# A minibinder against NADH-dependent phenylglyoxylate dehydrogenase subunit gamma

The binder covers an exposed β-strand on the target, with a helix on one side and a loop on the other. The target is the gamma subunit of NADH-dependent phenylglyoxylate dehydrogenase from Synergistota, and its partner is a 69-residue minibinder. Every structure and binding outcome here is predicted, and none has been measured.

Target sequence: MASRYEIRFAGSGGQGVILAAVVAGEAAALFEEGLSVVQTQSYGPEARGGKSKAEVIIAKEPIDYPKAMKPNLQVILTQQAAEEYAGDTLPGGRIIYDDFFVTSLPQVDANIYYLPIVRTAREKVGNEITTNMVALGAVARVLELENIVKPESVKKAILAKVPEKTKQSNSLAFDEGYTLFKNSIHL

Starting binder: DNKERIEITSVALNGKPVLINIILQNGKLTVFLSSDQSDIPDYGLKLSEKDKKLVEKYIKIFVKDFLSQ

The two are predicted to dock like this:
């Protein structure tokens, strides 16, 4: 791992990007050893433009600056978020786009994964509310490839965080997202 | 009820979340630490000296950024 690994989840309100980031941060902090983690979110009635973002920074050393600067990985779930945030990506980093809501891809120097995240939640899990957990499954595969966080640590964090009645659907959504990324090829 | 904005930044320190809460209410800015997603201060929160310094550094950064928005 470089000095730090920066993840941004970006989309609209109601897509659960804050919960996904909280879970990813807790997986690294609580279910792995030797990692420093900062996760950021905003809460309030004046959220502007309907945009929502949350960030996770993971490092083996103390984190000096607690905000993402050049994310290694972004998950982008709306066209508006793509236009605003895609350009921030570290050159050669990864962007995972939802292929239902993002239809015009900005020109960026990154590895692009154009994936049916929303459609997977709708059709394979049967519940669009699980879109965030499909996205998180894809992120978990990236973190595994980078040797930062094990997928089982992310799943443990999901099961520790979500209500009992939603554990089965969120676990399925996670597994589907993991497989979706594992079987993908960047553009 | 009269809260205008809440910012929560979670810092995971040795497997324990420390939340820095920044609340603007009735023209007053309040900053406090909590150990869960509630907006209730945890005055009994114990941190090592190293972790206190890191949290204080983050509070300065986040308060500055919060006020510049």
């Amino acid at each position: 791992m470089a000095s730090r690994y920066e993840i941004r989840f970006a989309g609209s309100g109601g897509q659960g990007v804050i919960l996904a980031a909280v879970v990813a941060g807790e997986a690294a902090a609580l279910f792995e050893e030797g990692l420093s983690v900062v996760q950021t979110q905003s809460y309030g009635p004046e959220a502007r433009g309907g945009k929502s973002k949350a960030e996770v920074i993971i490092a083996k050393e103390p984190i000096d600056y607690p905000k993402a600067m050049k994310p290694n990985l972004q998950v982008i779930l709306t066209q508006q978020a793509a236009e605003e945030y895609a350009g921030d990506t570290l050159p050669g980093g990864r962007i995972i786009y939802d292929d239902f809501f993002v239809t015009s891809l900005p020109q960026v120097d990154a590895n692009i994964y154009y994936l049916p995240i929303v459609r997977t939640a709708r059709e394979k899990v049967g519940n669009e509310i699980t879109t965030n957990m499909v996205a998180l499954g894809a992120v978990a595969r990236v973190l595994e490839l980078e040797n930062i966080v094990k997928p089982e640590s992310v799943k443990k964090a999901i099961l520790a965080k979500v209500p009992e009645k939603t554990k089965q659907s969120n676990s399925l959504a996670f597994d589907e997202g993991y497989t979706l990324f594992k079987n993908s090829i960047h553009l | 009820d009269n809260k205008e904005r809440i910012e929560i930044t979670s810092v995971a320190l040795n497997g324990k979340p420390v939340l820095i809460n920044i609340i603007l209410q009735n023209g007053k800015l309040t900053v406090f630490l909590s150990s869960d997603q509630s907006d209730i201060p945890d005055y009994g929160l114990k941190l090592s000296e190293k972790d206190k310094k890191l949290v204080e550094k983050y509070i300065k950064i986040f308060v500055k950024d919060f006020l510049s928005q």

The binder's first strand pairs with the target strand: binder I6, I8, S10 and A12 make backbone hydrogen bonds to target Y43, Q41, Q39 and V37, respectively. The binder's helix lays K57, Y58, I61, F62 and D65 against the target loop from I63 to K67. Each variant is made from the current lead, initially the starting binder, and compared with it.

## I8K+G15L+K50R

Binder I8 pairs with and rests against target Q41. G15, in a binder loop, grazes target A29 and L30, while helix residue K50 has no lasting contact.

The variant is predicted to be about as good a binder as the current lead, which stays. K8 keeps both interactions with target Q41, perhaps because lysine's long carbon chain can stand in for isoleucine. L15 only brushes target L30, R50 stays free, and binder A12 loses its hydrogen bond to target V37.

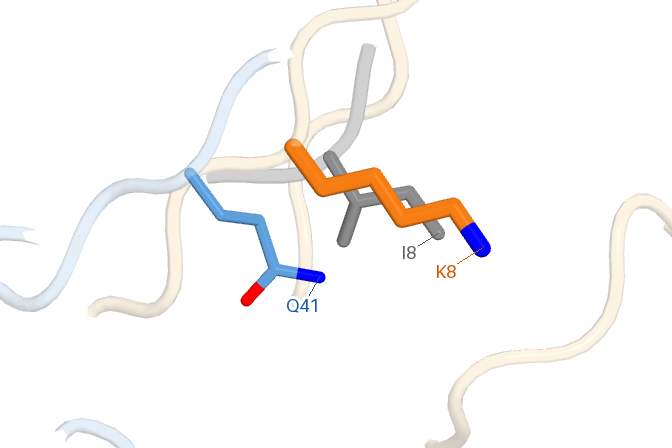
I8K beside target Q41, with the old side chain in gray, the new one in orange and target residues in blue. Only one of the repeated predictions is pictured each time, with dashes for its possible hydrogen bonds; the discussion ignores those that don't recur across predictions.

## I8K+L54A+Y58L

The replacement of I8, opposite target Q41, now comes with two in the binder helix. L54 lightly touches target I63. Y58 lies against target V38 and P66 and hydrogen-bonds to the backbone of I63.

This variant is predicted to bind less strongly than the current lead and is set aside. It cannot be placed reliably on the target, so its contacts are unknown. Losing the tyrosine's interactions is a plausible cause, though the three replacements are not separated here.

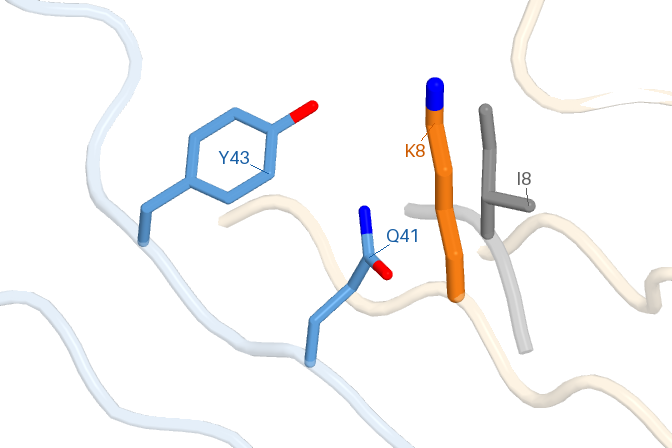
I8K with target Q41 and Y43.

## S10H+K50W+Y58L

Binder S10 pairs through its backbone with target Q39, and K50 has no steady partner. Y58 spans target V38, I63 and P66.

According to the prediction, these replacements make the binder far worse at holding the target, and the lead is unchanged. Again no dependable bound arrangement emerges. Y58L is common to this variant and the previous one, which makes it a suspect, but the histidine or tryptophan may also contribute.

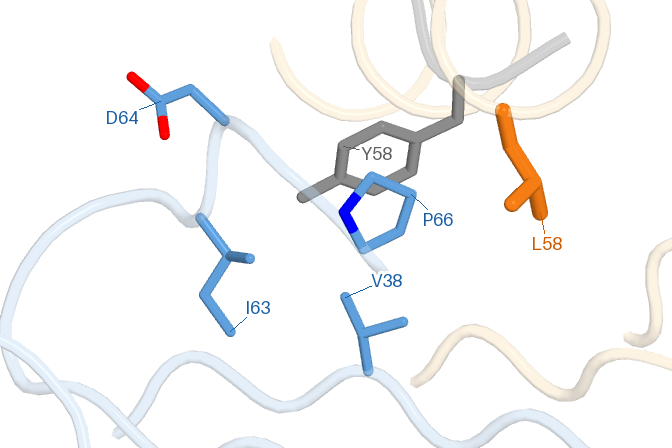
Y58L among target V38, I63, D64 and P66.

## S10T

Binder S10, the backbone partner of target Q39, gains a methyl group by becoming threonine.

Predicted binding surpasses that of the current lead, so S10T is carried forward. T10 keeps the bond to target Q39, and neighbouring T9 trades packing against target T40 for a hydrogen bond to it. Binder A12 and K57 lose their hydrogen bonds to target V37 and D64. These contacts do not clearly explain the gain. Threonine branches at its β-carbon and generally favors strands, so it may steady the binder's pairing edge.

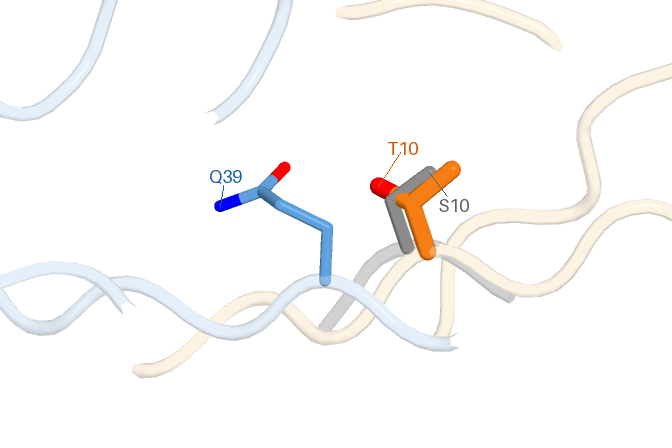
S10T opposite target Q39.

## I6Q+T9Q+I61Y

Binder I6 pairs with and leans on target Y43, and T9 hydrogen-bonds to target T40. In the helix, I61 covers target Y65 and P66.

The variant is computed to be roughly as good a binder as the current lead and is not adopted. Its position shifts, however. Binder T10 now pairs with target Q41 instead of Q39, suggesting that the strand has slipped by two residues. Q6 loses steady contact, Q9 skims target Q41 and S42, and Y61 rests on target Y65 alone. Similar outcomes can therefore hide different interfaces.

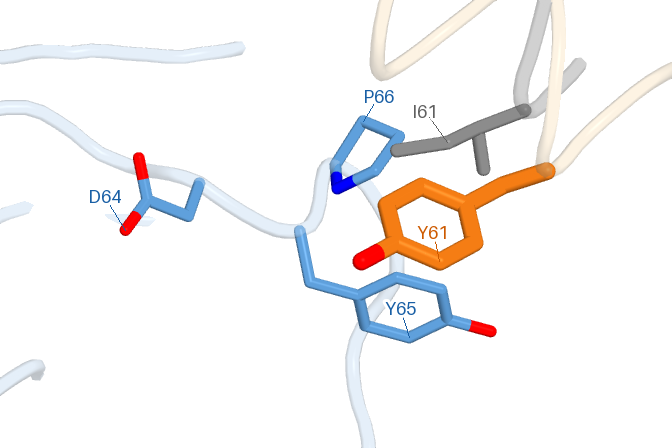
I61Y near target D64, Y65 and P66.

## G15L

G15 sits in a binder loop, just within reach of target L30. Here it is replaced on its own.

The variant is expected to bind less strongly than the current lead, so glycine stays. Leucine still only grazes target L30. Binder Y58 gains packing against target I63, while T9 loses its hydrogen bond to target T40. Glycine may allow a loop shape that leucine disfavors, although the same replacement showed no net cost alongside I8K and K50R.

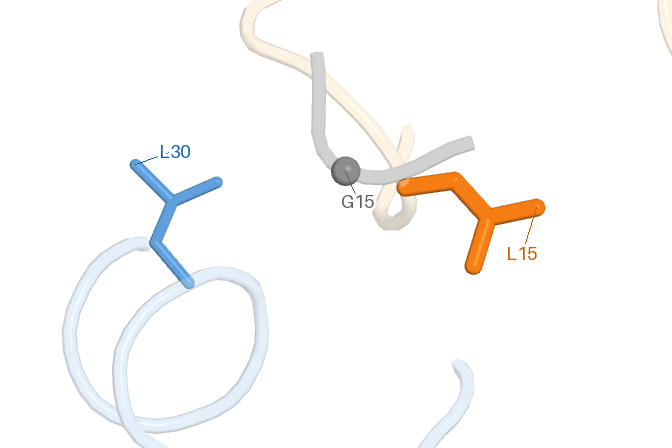
G15L next to target L30.

## Y58A

Alanine removes the ring and hydroxyl of binder Y58, which contacts target V38 and P66 and hydrogen-bonds to the I63 backbone.

In the prediction, Y58A makes the binder worse at holding the target, and it is dropped. A58 reaches only target P66, and the binder moves: I6 and I8 lose their backbone bonds to target Y43 and Q41. This suggests that the tyrosine, although it sits in the helix, also helps hold the strand in place.

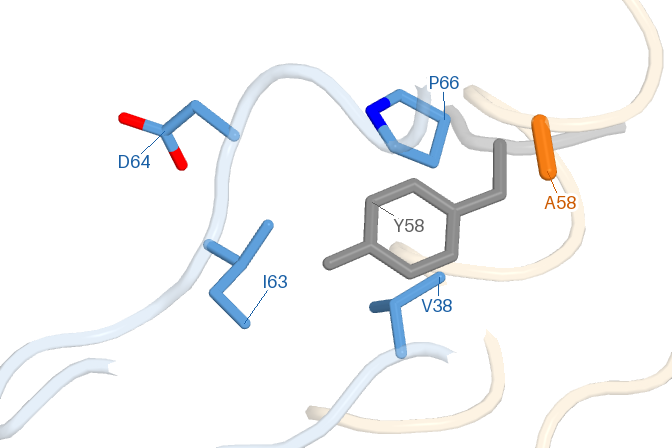
Y58A with target V38, I63, D64 and P66.

## Y58I

The same binder tyrosine, set among target V38, I63 and P66, becomes isoleucine, a branched hydrophobic residue larger than alanine.

Modelled binding trails that of the current lead by a wide margin, and Y58 remains. With no reliable placement, there are no new contacts to inspect. Hydrophobicity alone appears insufficient here. Like leucine and alanine, isoleucine lacks tyrosine's reach, flat ring and hydroxyl.

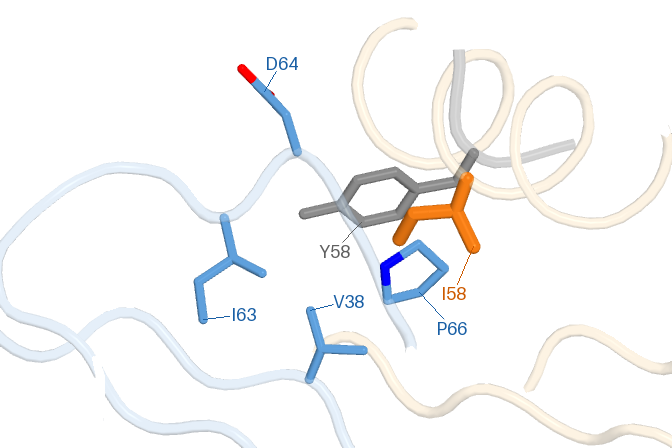
Y58I facing target V38, I63, D64 and P66.

## I61K

Binder I61 lies about one helical turn from Y58, against target Y65 and P66. Lysine puts a flexible, positively charged side chain there.

The variant is predicted to be a far worse binder than the current lead and is discarded. Its bound position is uncertain. The target's tyrosine and proline rings probably prefer a largely nonpolar partner, which would also fit the tolerance of I61Y in the earlier combination.

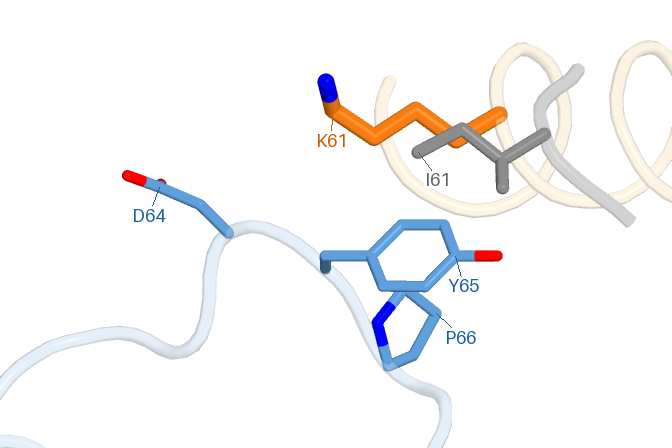
I61K beside target D64, Y65 and P66.

## I6T

Binder I6 meets target Y43 through backbone pairing and packing. Threonine keeps the β-branch but is smaller and more polar.

This variant is computed to bind about as strongly as the current lead, which is retained. T6 preserves both interactions with target Y43, and binder E7 gains a salt bridge to target K67 without an evident net benefit. Position 6 seems not to need a strongly hydrophobic side chain.

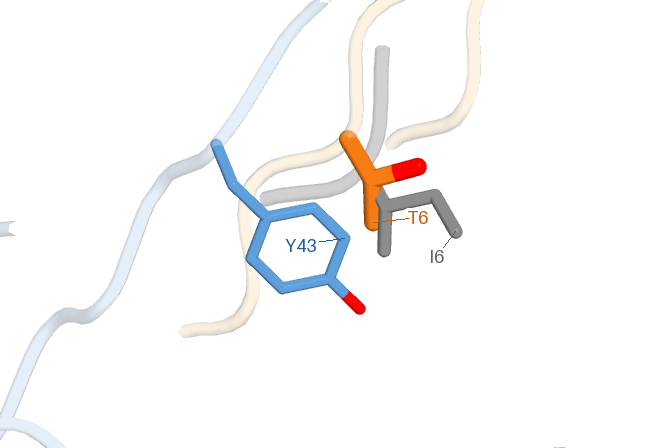
I6T against target Y43.

## A12Y

Binder A12, toward the end of the pairing strand, makes only glancing contact with target A29 and V37. Tyrosine adds an aromatic ring and a hydroxyl.

According to the prediction, A12Y makes the binder far better at holding the target, and it joins S10T in the lead. Y12 lies across G25, E26, A29 and L30 of the target helix and against target V37, to which the backbone hydrogen bond is restored. Binder V11 also gains packing against target V38, and binder Q37 hydrogen-bonds to target Q41.

The likely reason is shape. Target G25 and A29 are small, leaving room on the helix face for a flat ring to cover surface that alanine cannot reach. Filling that space may also secure this end of the strand.

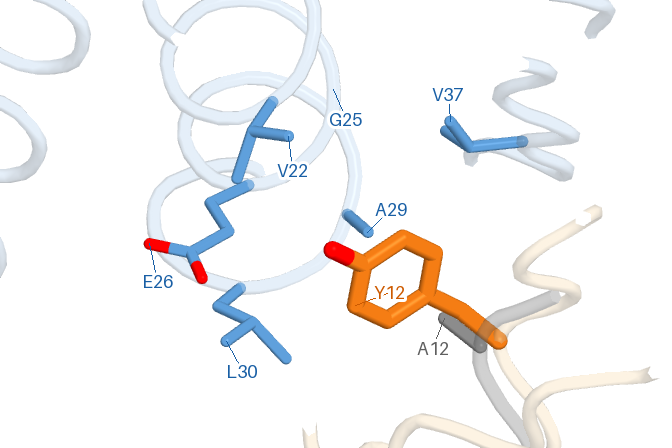
A12Y among target V22, G25, E26, A29, L30 and V37.

## T9Y+G15M+Y58W

All three binder residues grow. T9 hydrogen-bonds to target T40, G15 brushes target L30, and Y58 has its contacts with target V38, I63 and P66.

Predicted binding falls short of the current lead's, so none is kept. Y9 settles against target T40, P66 and K67, and M15 against target L30, but W58 merely grazes target I63. Binder Y12 loses its backbone bond to target V37, and I61 leaves target P66. Tryptophan may fit the tyrosine's site poorly, though the blame cannot be assigned to one replacement.

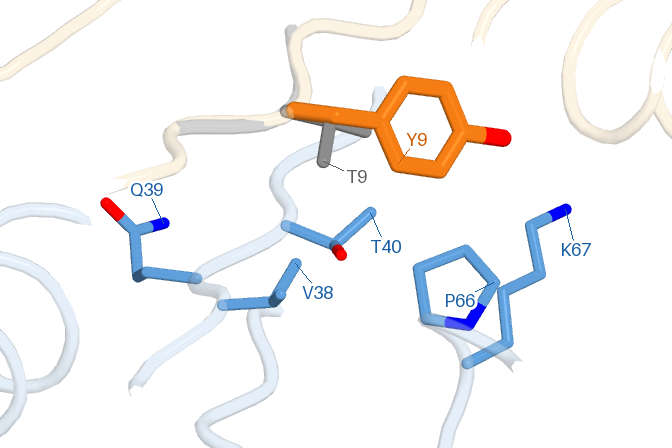
T9Y with target V38, Q39, T40, P66 and K67.

## D39G+L45I+F62L

Binder D39 and L45 are loop residues with no steady target contact. F62, in the helix, rests against target P66 and K67.

The variant is predicted to be a better binder than the current lead, and all three replacements are carried forward. L62 keeps the same partners, while G39 and I45 stay off the interface. Binder T9 loses its hydrogen bond to target T40, and K57 loses a salt bridge to target D64. The contacts do not explain the improvement. Leucine may fit more comfortably, or the loop replacements may help the binder's fold.

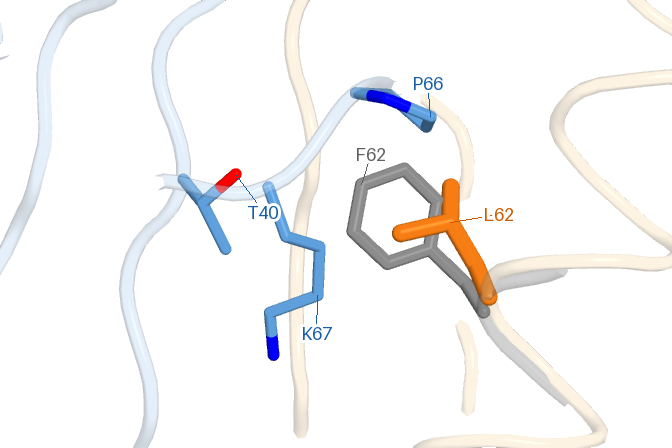
F62L near target T40, P66 and K67.

## R5H

Binder R5, near the beginning of the pairing strand, lies against target P45. Histidine is shorter and mostly uncharged.

The variant is expected to bind about as strongly as the current lead, and arginine stays. H5 gives up target P45 and only brushes target Y43 and E46, so the arginine's contact probably contributes little.

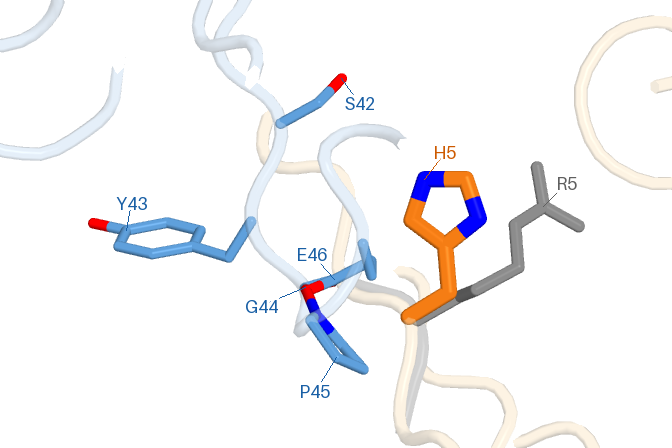
R5H alongside target S42, Y43, G44, P45 and E46.

## Y12F

Binder Y12 covers target G25, E26, A29, L30 and V37 and pairs with the V37 backbone. Phenylalanine removes just the hydroxyl.

In the model, Y12F leaves the binder about equally good at holding the target, and the lead keeps tyrosine. F12 retains all those contacts, and binder T9 regains its hydrogen bond to target T40. The ring appears to supply the benefit at this position, with the hydroxyl dispensable.

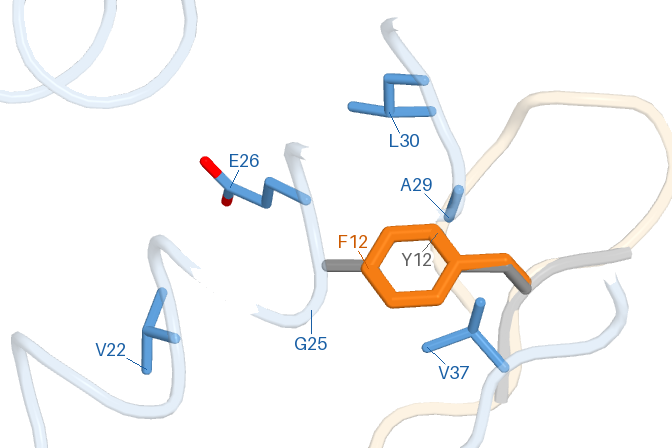
Y12F with target V22, G25, E26, A29, L30 and V37.

## I6N

Binder I6, which pairs with and rests on target Y43, becomes asparagine, a polar residue without a β-branch.

Predicted binding resembles that of the current lead, which stands. N6 keeps both interactions with target Y43, and binder T9 again hydrogen-bonds to target T40. Together with I6T, this suggests that side-chain identity matters fairly little here.

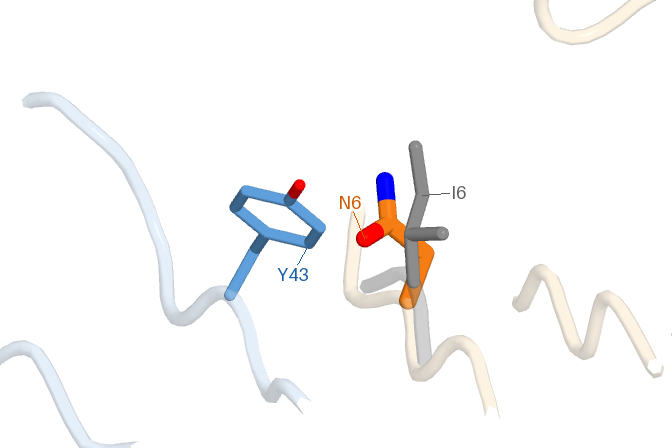
I6N beside target Y43.

## S10T+A12Y+D39G+L45I+F62L

The best design of the series carries these five replacements. It is predicted to bind far better than the starting binder, and its interface is modelled with confidence.

Final binder: DNKERIEITTVYLNGKPVLINIILQNGKLTVFLSSDQSGIPDYGIKLSEKDKKLVEKYIKILVKDFLSQ

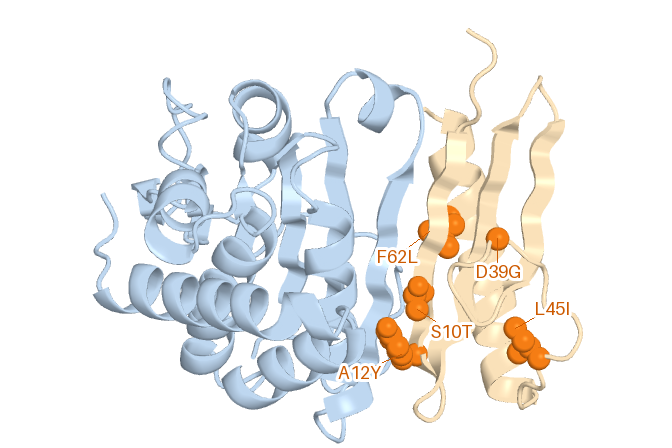
The whole final complex, with the target in pale blue, the binder in pale orange and the side chains that differ from the start as orange spheres.

## What this target wants from a binder

The predictions favor a strand whose positions 6, 8, 10 and 12 pair through the backbone with target Y43, Q41, Q39 and V37. Threonine is preferred to serine at binder position 10. The largest gain comes from an aromatic ring at position 12, where tyrosine or phenylalanine covers the target helix around G25 and A29. Binder positions 5 and 6 are more permissive.

On the binder helix, the predictions favor tyrosine at 58, reaching target V38, P66 and the I63 backbone, and a largely nonpolar residue at 61 over target Y65 and P66. Leucine suits binder position 62, though it was tried only in combination. In the final model, binder E7 and D65 also form salt bridges with target K67.

The predictions argue against lysine at binder position 61, leucine alone at 15, and replacing Y58: every variant lacking that tyrosine is computed to bind less well, whether the substitute is small, branched or a larger aromatic.